Researcher: The target is a thioredoxin-like fold domain-containing protein from the PVC group: MRKIQVLGAGCSKCRTLAANAEQAVTDAGVEGEVVKVQEIADILAFDGVRALPALAVDGEVKACGRVLSPDEIRKLIG

The starting design is an antibody Fv: VH: EVKLVESGGGLVKLGGSLKLSCAASGFTLSRNNMSWVRQTPEKRLELVAAIFSKEDRIYYPDTVKGLFTISRDNAKNTLYLQMSRLKSEDTALYYCTRFIASDFEIGEFDYWGQGTSVTVSS VL: DIVLTQSTSSLSASLGDRVTITCRASQDIDGELSWYQQRPDGTVKLLIYYTDVLQSGVPSRFSGSGSGTDYSLTITNLEQEDIATYFCQQSIPNSPVTFGGGTKLEIK

Modelled complex:
Amino acid sequence: MRKIQVLGAGCSKCRTLAANAEQAVTDAGVEGEVVKVQEIADILAFDGVRALPALAVDGEVKACGRVLSPDEIRKLIG
Amino acid sequence: EVKLVESGGGLVKLGGSLKLSCAASGFTLSRNNMSWVRQTPEKRLELVAAIFSKEDRIYYPDTVKGLFTISRDNAKNTLYLQMSRLKSEDTALYYCTRFIASDFEIGEFDYWGQGTSVTVSS
Amino acid sequence: DIVLTQSTSSLSASLGDRVTITCRASQDIDGELSWYQQRPDGTVKLLIYYTDVLQSGVPSRFSGSGSGTDYSLTITNLEQEDIATYFCQQSIPNSPVTFGGGTKLEIK
Repeated sequence: MRKIQVLGAGCSKCRTLAANAEQAVTDAGVEGEVVKVQEIADILAFDGVRALPALAVDGEVKACGRVLSPDEIRKLIG
Repeated sequence: EVKLVESGGGLVKLGGSLKLSCAASGFTLSRNNMSWVRQTPEKRLELVAAIFSKEDRIYYPDTVKGLFTISRDNAKNTLYLQMSRLKSEDTALYYCTRFIASDFEIGEFDYWGQGTSVTVSS
Repeated sequence: DIVLTQSTSSLSASLGDRVTITCRASQDIDGELSWYQQRPDGTVKLLIYYTDVLQSGVPSRFSGSGSGTDYSLTITNLEQEDIATYFCQQSIPNSPVTFGGGTKLEIK
């Protein structure tokens, strides 16, 4: 099961990224869980977070500082 | 390729009923958030029904609550809109749509069908 | 409900032009604004969501901007296929989604 982490303090941009990640999991047809990581201490435990919101797949940061589309996220998880 | 094809529109008398269908291909309808958006003769767009993939939660605006029913048949990969006690203001082009959501909050509508026309006459 | 006002209902421009279409919300919508293109044949496409995020497959000559209550869609290097009506839509949490009244773009 893939774990997609959306890193951010709960802003609207973070919510949009989480919605796109949910759709990407659906479109890819994989078993996956979107997890919102909102506490600063938990966010800082990820290596390579240069800006928020950030997206990680199975604990590995893949993108920072922008909202990825469902298609972009699908390519990262599939 | 994602495709949404609406059907079932037509001319209907005031107070009548009509059932619209939307055949989906290229994705599994039951895993996706689906809705109906209509465009009035004045060209205004409004959401009239939504069904979330999670928990099959359903939303209706107050204008159609108790009058319209959204449903789906997963075996047929088809979305429906049952409309009852139709009024002249229900005359519109009805689009089947997919929407993106998180936490049961509707976001954007990323796929649209071609629409099916409903005309309510007196 | 949140009212979206597109103050310009119709707009004429020449091929190659830069055009800007505006959308004003009746309250702060925190960037939760999308843009749609409706072609004359009725085909609707999502162009932009969350203010400035370009939908997959949409040409980069489309862009969005804004914050708070004031948002805009910009089209550069206008092409014949851009003849359409453009709608904004808001999606702020805890409020029903609503659409703007549309701006019809014509090529002169």

How does it sit?

Modeller: Mostly against helices. All structures and binding effects here are computed rather than measured, and numbering is sequential along each chain.

Heavy-chain Lys54, Arg98 and Asp103 form salt bridges with target Glu22, Asp27 and Lys36, respectively, while heavy-chain Asn32 hydrogen-bonds to target Gln23. Light-chain Asp30, Glu32 and Tyr50 gather around the target's Ser12 to Thr16 stretch, and light-chain Tyr49 hydrogen-bonds to target Asn20.

Researcher: Characterise the binding outcome of heavy-chain Ile100Arg.

Modeller: Greatly improved predicted binding, so this variant becomes the running best. In CDR-H3, isoleucine lies against target Ala19 and Gln23. Arginine keeps Gln23, leaves Ala19, reaches target Pro70 and hydrogen-bonds to target Asn20. Its length and polar tip probably explain the gain. Elsewhere, heavy-chain Ser102 picks up target Ala18, while packing is lost between heavy-chain Arg98 and target Gln23, and between light-chain Val53 and target Val67.

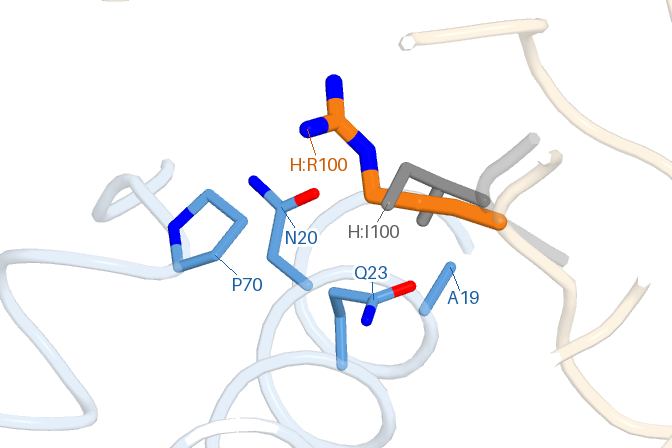
Heavy-chain Ile100Arg, with the old side chain gray, the new one orange, and target Ala19, Asn20, Gln23 and Pro70 blue. Throughout, dashed lines are the polar contacts of just the one model drawn; some don't hold up in repeat predictions, and the text doesn't count them.

Researcher: Is light-chain Ile92Asn worth pursuing?

Modeller: Yes, it is predicted to bind better, and it joins heavy-chain Ile100Arg in the running best. This CDR-L3 position turns from hydrophobic to polar, but neither residue holds a steady contact with the target, so the contacts don't explain the gain.

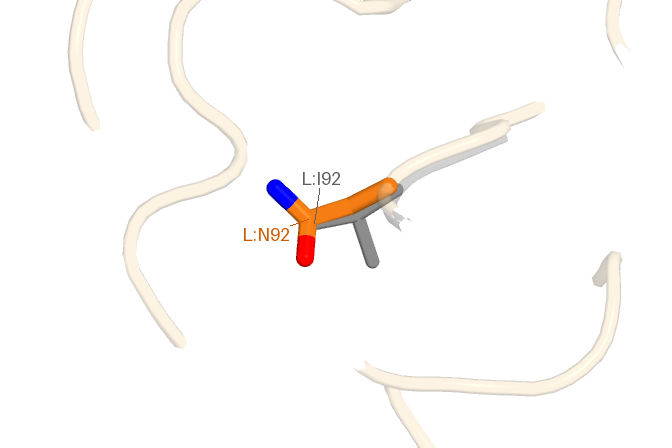
Light-chain Ile92Asn, with no target residue close enough to draw.

Researcher: Sort light-chain Glu32Asp: stronger binder, weaker binder or no change?

Modeller: A weaker binder, as modelled, so glutamate stays. In CDR-L1 it rests against target Ser12 and forms a salt bridge with target Arg15. The shorter aspartate keeps the bridge and trades the packing for a hydrogen bond to Ser12, while light-chain Asp30 loses a hydrogen bond to that serine. Reach seems to matter as well as charge.

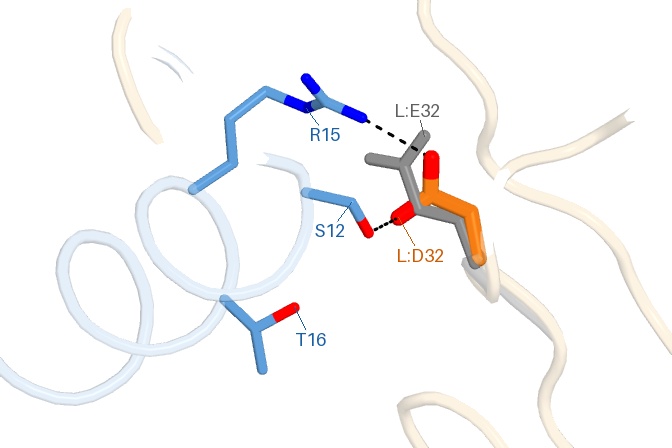
Light-chain Glu32Asp beside target Ser12, Arg15 and Thr16.

Researcher: Does heavy-chain Phe99Leu lose affinity for the target?

Modeller: Yes, predicted affinity falls, and the mutation is dropped. Both residues only graze target Gln23, so direct contacts offer no explanation. The aromatic ring may help support the shape of CDR-H3.

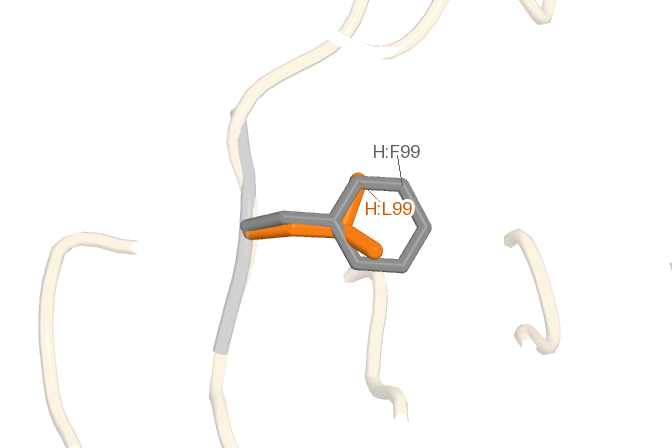
Heavy-chain Phe99Leu, with no target residue near enough to show.

Researcher: How would you characterise heavy-chain Gly107Ile?

Modeller: Essentially unchanged binding in the prediction. This CDR-H3 glycine has no lasting contact with the target, whereas isoleucine settles against target Ala19. The added hydrophobic contact brings no clear benefit, and the running best keeps glycine.

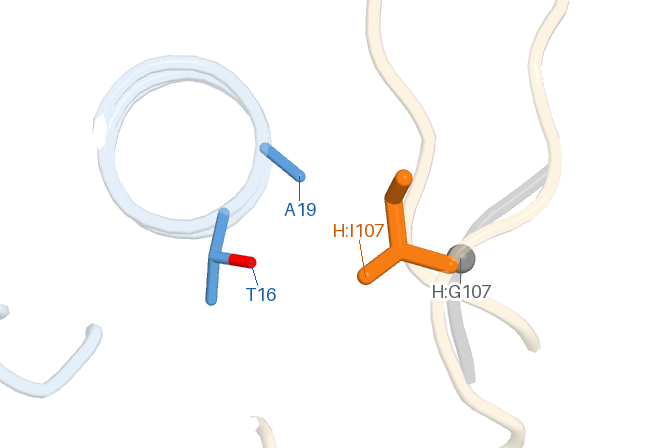
Heavy-chain Gly107Ile with target Thr16 and Ala19.

Researcher: Is the light-chain Ser56Gly variant worth pursuing?

Modeller: Not for binding, which is predicted to stay about the same. The CDR-L2 serine only brushes target Ser69 and Asp71, and glycine gives up even that. Those glancing contacts apparently contribute little. Serine stays.

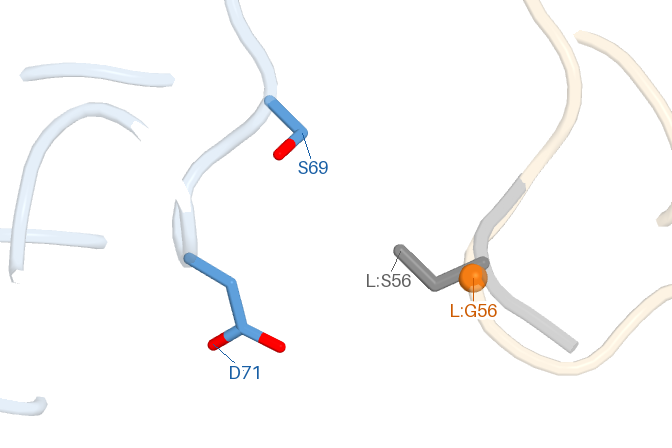
Light-chain Ser56Gly near target Ser69 and Asp71.

Researcher: Where does heavy-chain Ala101Val fall: stronger, weaker or no change?

Modeller: Far weaker, by prediction, and it is set aside. Alanine in CDR-H3 sits just within reach of target Ala19 and Glu22. With valine, the antibody cannot be placed reliably on the target, so there are no new contacts to interpret. A branched side chain might crowd the helix or distort the loop, but that is conjecture.

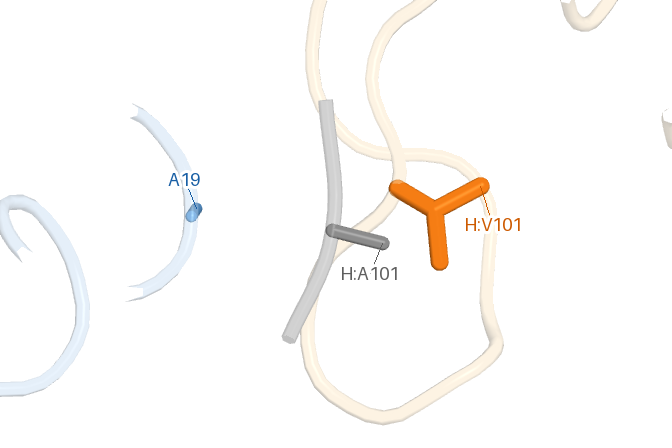
Heavy-chain Ala101Val beside target Ala19.

Researcher: Does light-chain Ser56Asn lose affinity?

Modeller: No, computed affinity is roughly preserved. Asparagine replaces serine's faint contacts with a hydrogen bond to target Asp71, perhaps gaining little over bonding with water. Serine, glycine and asparagine all fare alike here, and the running best is unchanged.

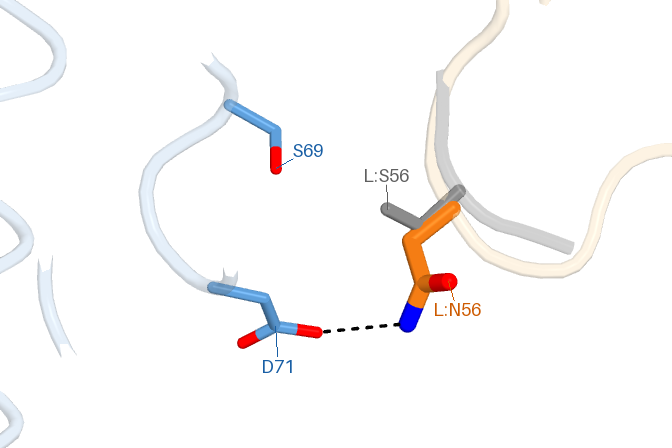
Light-chain Ser56Asn with target Ser69 and Asp71.

Researcher: Characterise the outcome of light-chain Tyr50Gly.

Modeller: Predicted binding is about the same. The CDR-L2 tyrosine hydrogen-bonds to target Ser12 and lies across Ser12, Lys13 and Thr16, whereas glycine offers only a backbone hydrogen bond to Lys13. Its neighbours adjust: light-chain Asp52 gains a salt bridge to target Lys13, and light-chain Tyr49 leans on target Asn20. Light-chain Asp30 exchanges packing and a hydrogen bond at target Ser12 for a salt bridge to target Arg15. These gains may offset the missing ring. Tyrosine is retained.

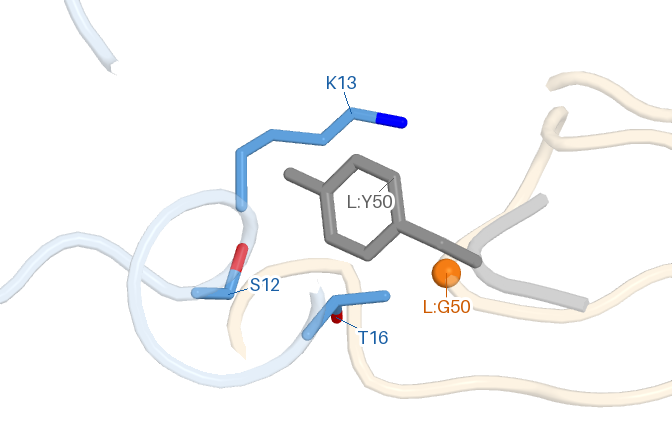
Light-chain Tyr50Gly beside target Ser12, Lys13 and Thr16.

Researcher: Is heavy-chain Glu105Asp worth taking further?

Modeller: Not for binding; the prediction hardly moves, so glutamate stays. Either acid at this CDR-H3 position only skims target Arg15, which may be why shortening it matters so little.

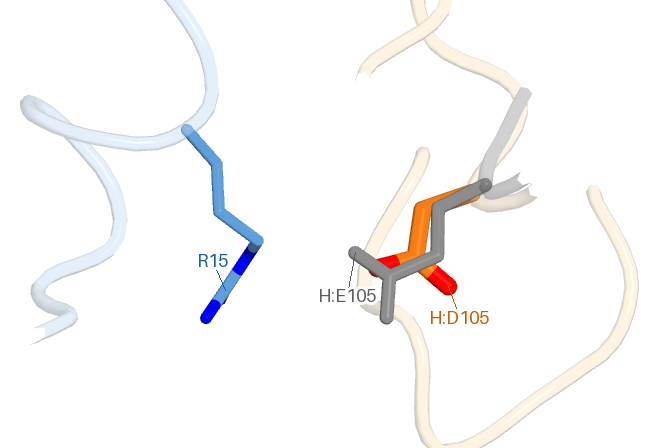
Heavy-chain Glu105Asp near target Arg15.

Researcher: Sort heavy-chain Arg100Val into stronger, weaker or no change.

Modeller: A far weaker predicted binder, so arginine remains. Valine sits against target Ala19 and Gln23, as isoleucine does, and gives up the hydrogen bond to target Asn20 and the contact with target Pro70. A new hydrogen bond from light-chain Ser56 to target Asp71 does not make up for it. Both branched hydrophobic residues trail arginine widely, suggesting that this position rewards reach and hydrogen bonding.

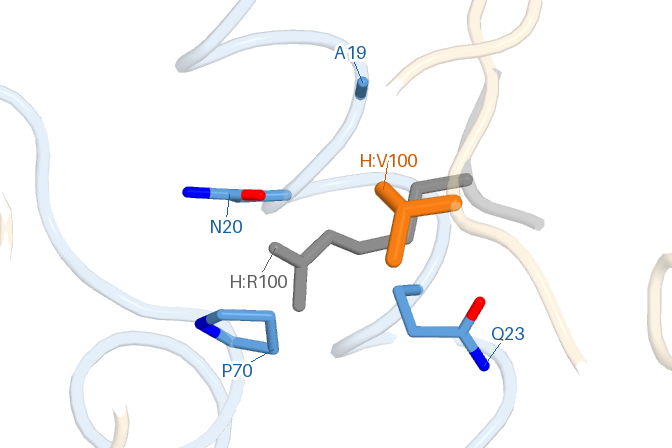
Heavy-chain Arg100Val with target Ala19, Asn20, Gln23 and Pro70.

Researcher: Does the light-chain Tyr50Phe variant lose affinity?

Modeller: No, modelled affinity holds about level. Removing the hydroxyl removes the hydrogen bond to target Ser12, but the ring still covers target Ser12, Lys13 and Thr16. That bond looks dispensable, though the running best keeps tyrosine.

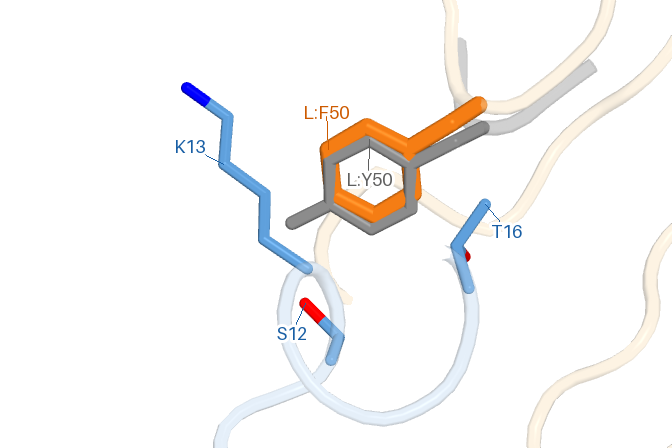
Light-chain Tyr50Phe beside target Ser12, Lys13 and Thr16.

Researcher: What is the binding outcome of heavy-chain Arg98Ser?

Modeller: Impaired binding is predicted, and the mutation is not kept. At the base of CDR-H3, arginine pairs with target Asp27, while the short, neutral serine makes no stable contact. Heavy-chain Arg100 also loses its hydrogen bond to target Asn20, although heavy-chain Arg31 gains a backbone hydrogen bond with target Thr26. The cost may reflect both the missing salt bridge and the disturbed neighbour.

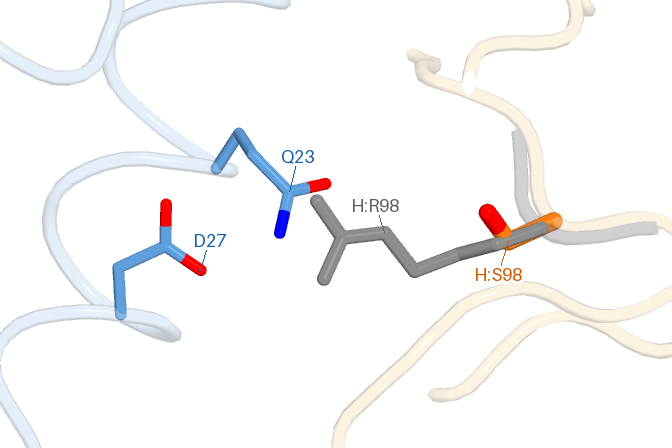
Heavy-chain Arg98Ser with target Gln23 and Asp27.

Researcher: Is heavy-chain Asn32Leu worth pursuing for binding?

Modeller: No, it is expected to bind far worse, so asparagine stays. Its amide in CDR-H1 hydrogen-bonds to target Gln23. Leucine is similar in size but nonpolar, and merely grazes target Gln23 and Thr26. Heavy-chain Arg98 regains its packing against that glutamine without rescuing the variant, which suggests that the glutamine needs a polar partner here.

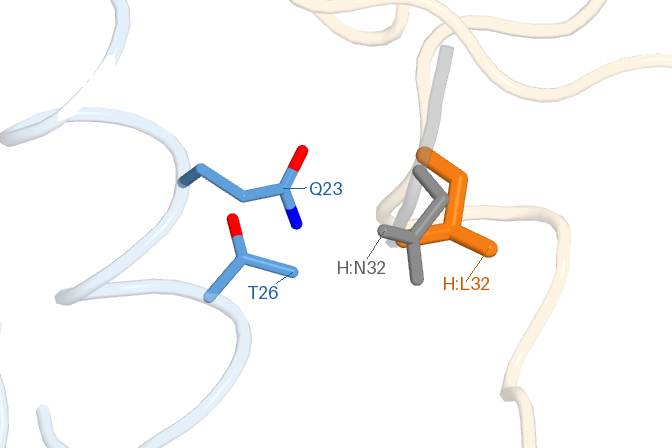
Heavy-chain Asn32Leu near target Gln23 and Thr26.

Researcher: Which bin does light-chain Asp30Leu belong in: stronger, weaker or no change?

Modeller: Weaker in the prediction, so aspartate is kept. Leucine preserves this CDR-L1 position's backbone hydrogen bond to target Ser12, but loses aspartate's side-chain hydrogen bond and packing there. A small polar group probably suits the serine's hydroxyl better than a hydrocarbon does.

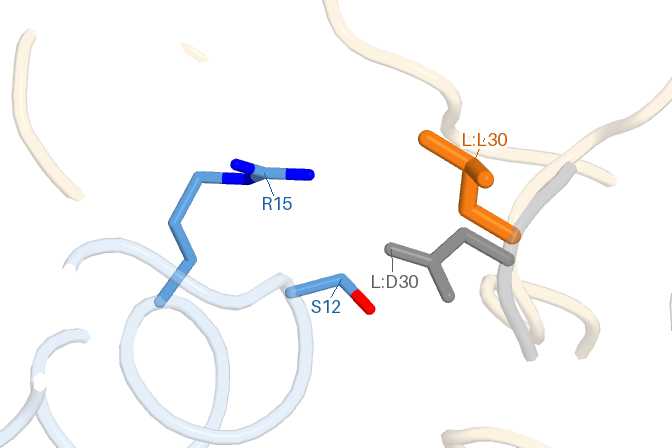
Light-chain Asp30Leu beside target Ser12 and Arg15.

Researcher: Which design is best overall?

Modeller: The one carrying heavy-chain Ile100Arg + light-chain Ile92Asn. It is predicted to bind far better than the start, and its interface is modelled with confidence.

Its sequence is: VH: EVKLVESGGGLVKLGGSLKLSCAASGFTLSRNNMSWVRQTPEKRLELVAAIFSKEDRIYYPDTVKGLFTISRDNAKNTLYLQMSRLKSEDTALYYCTRFRASDFEIGEFDYWGQGTSVTVSS VL: DIVLTQSTSSLSASLGDRVTITCRASQDIDGELSWYQQRPDGTVKLLIYYTDVLQSGVPSRFSGSGSGTDYSLTITNLEQEDIATYFCQQSNPNSPVTFGGGTKLEIK

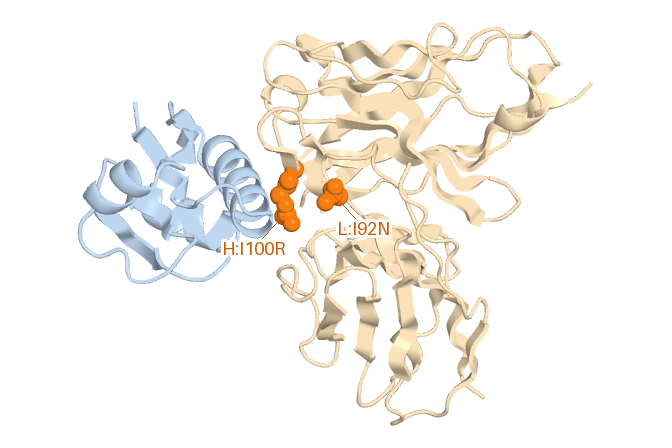
The whole final complex, with the target pale blue, the binder pale orange and the side chains that differ from the start as orange spheres.

Researcher: What does this target want from a binder?

Modeller: The predictions favor polar partners of the right length along its helical face. On the heavy chain, that means arginine at 100 to reach target Asn20, Gln23 and Pro70, asparagine at 32 to hydrogen-bond with target Gln23, and arginine at 98 opposite target Asp27. They also favor keeping heavy-chain Ala101 small and Phe99 aromatic, though neither makes much contact. The salt bridges from heavy-chain Lys54 and Asp103 persist, but no variant tests them.

On the light chain, they favor aspartate at 30 for target Ser12, the longer acid at 32 for target Ser12 and Arg15, and asparagine over isoleucine at 92, for reasons the contacts leave open. Light-chain positions 50 and 56 and heavy-chain positions 105 and 107 tolerate the mutations tried, and an extra contact there need not help.

The changes most worth avoiding, by these predictions, are all on the heavy chain: a branched hydrophobic residue at 100, a nonpolar replacement at 32 and added bulk at 101.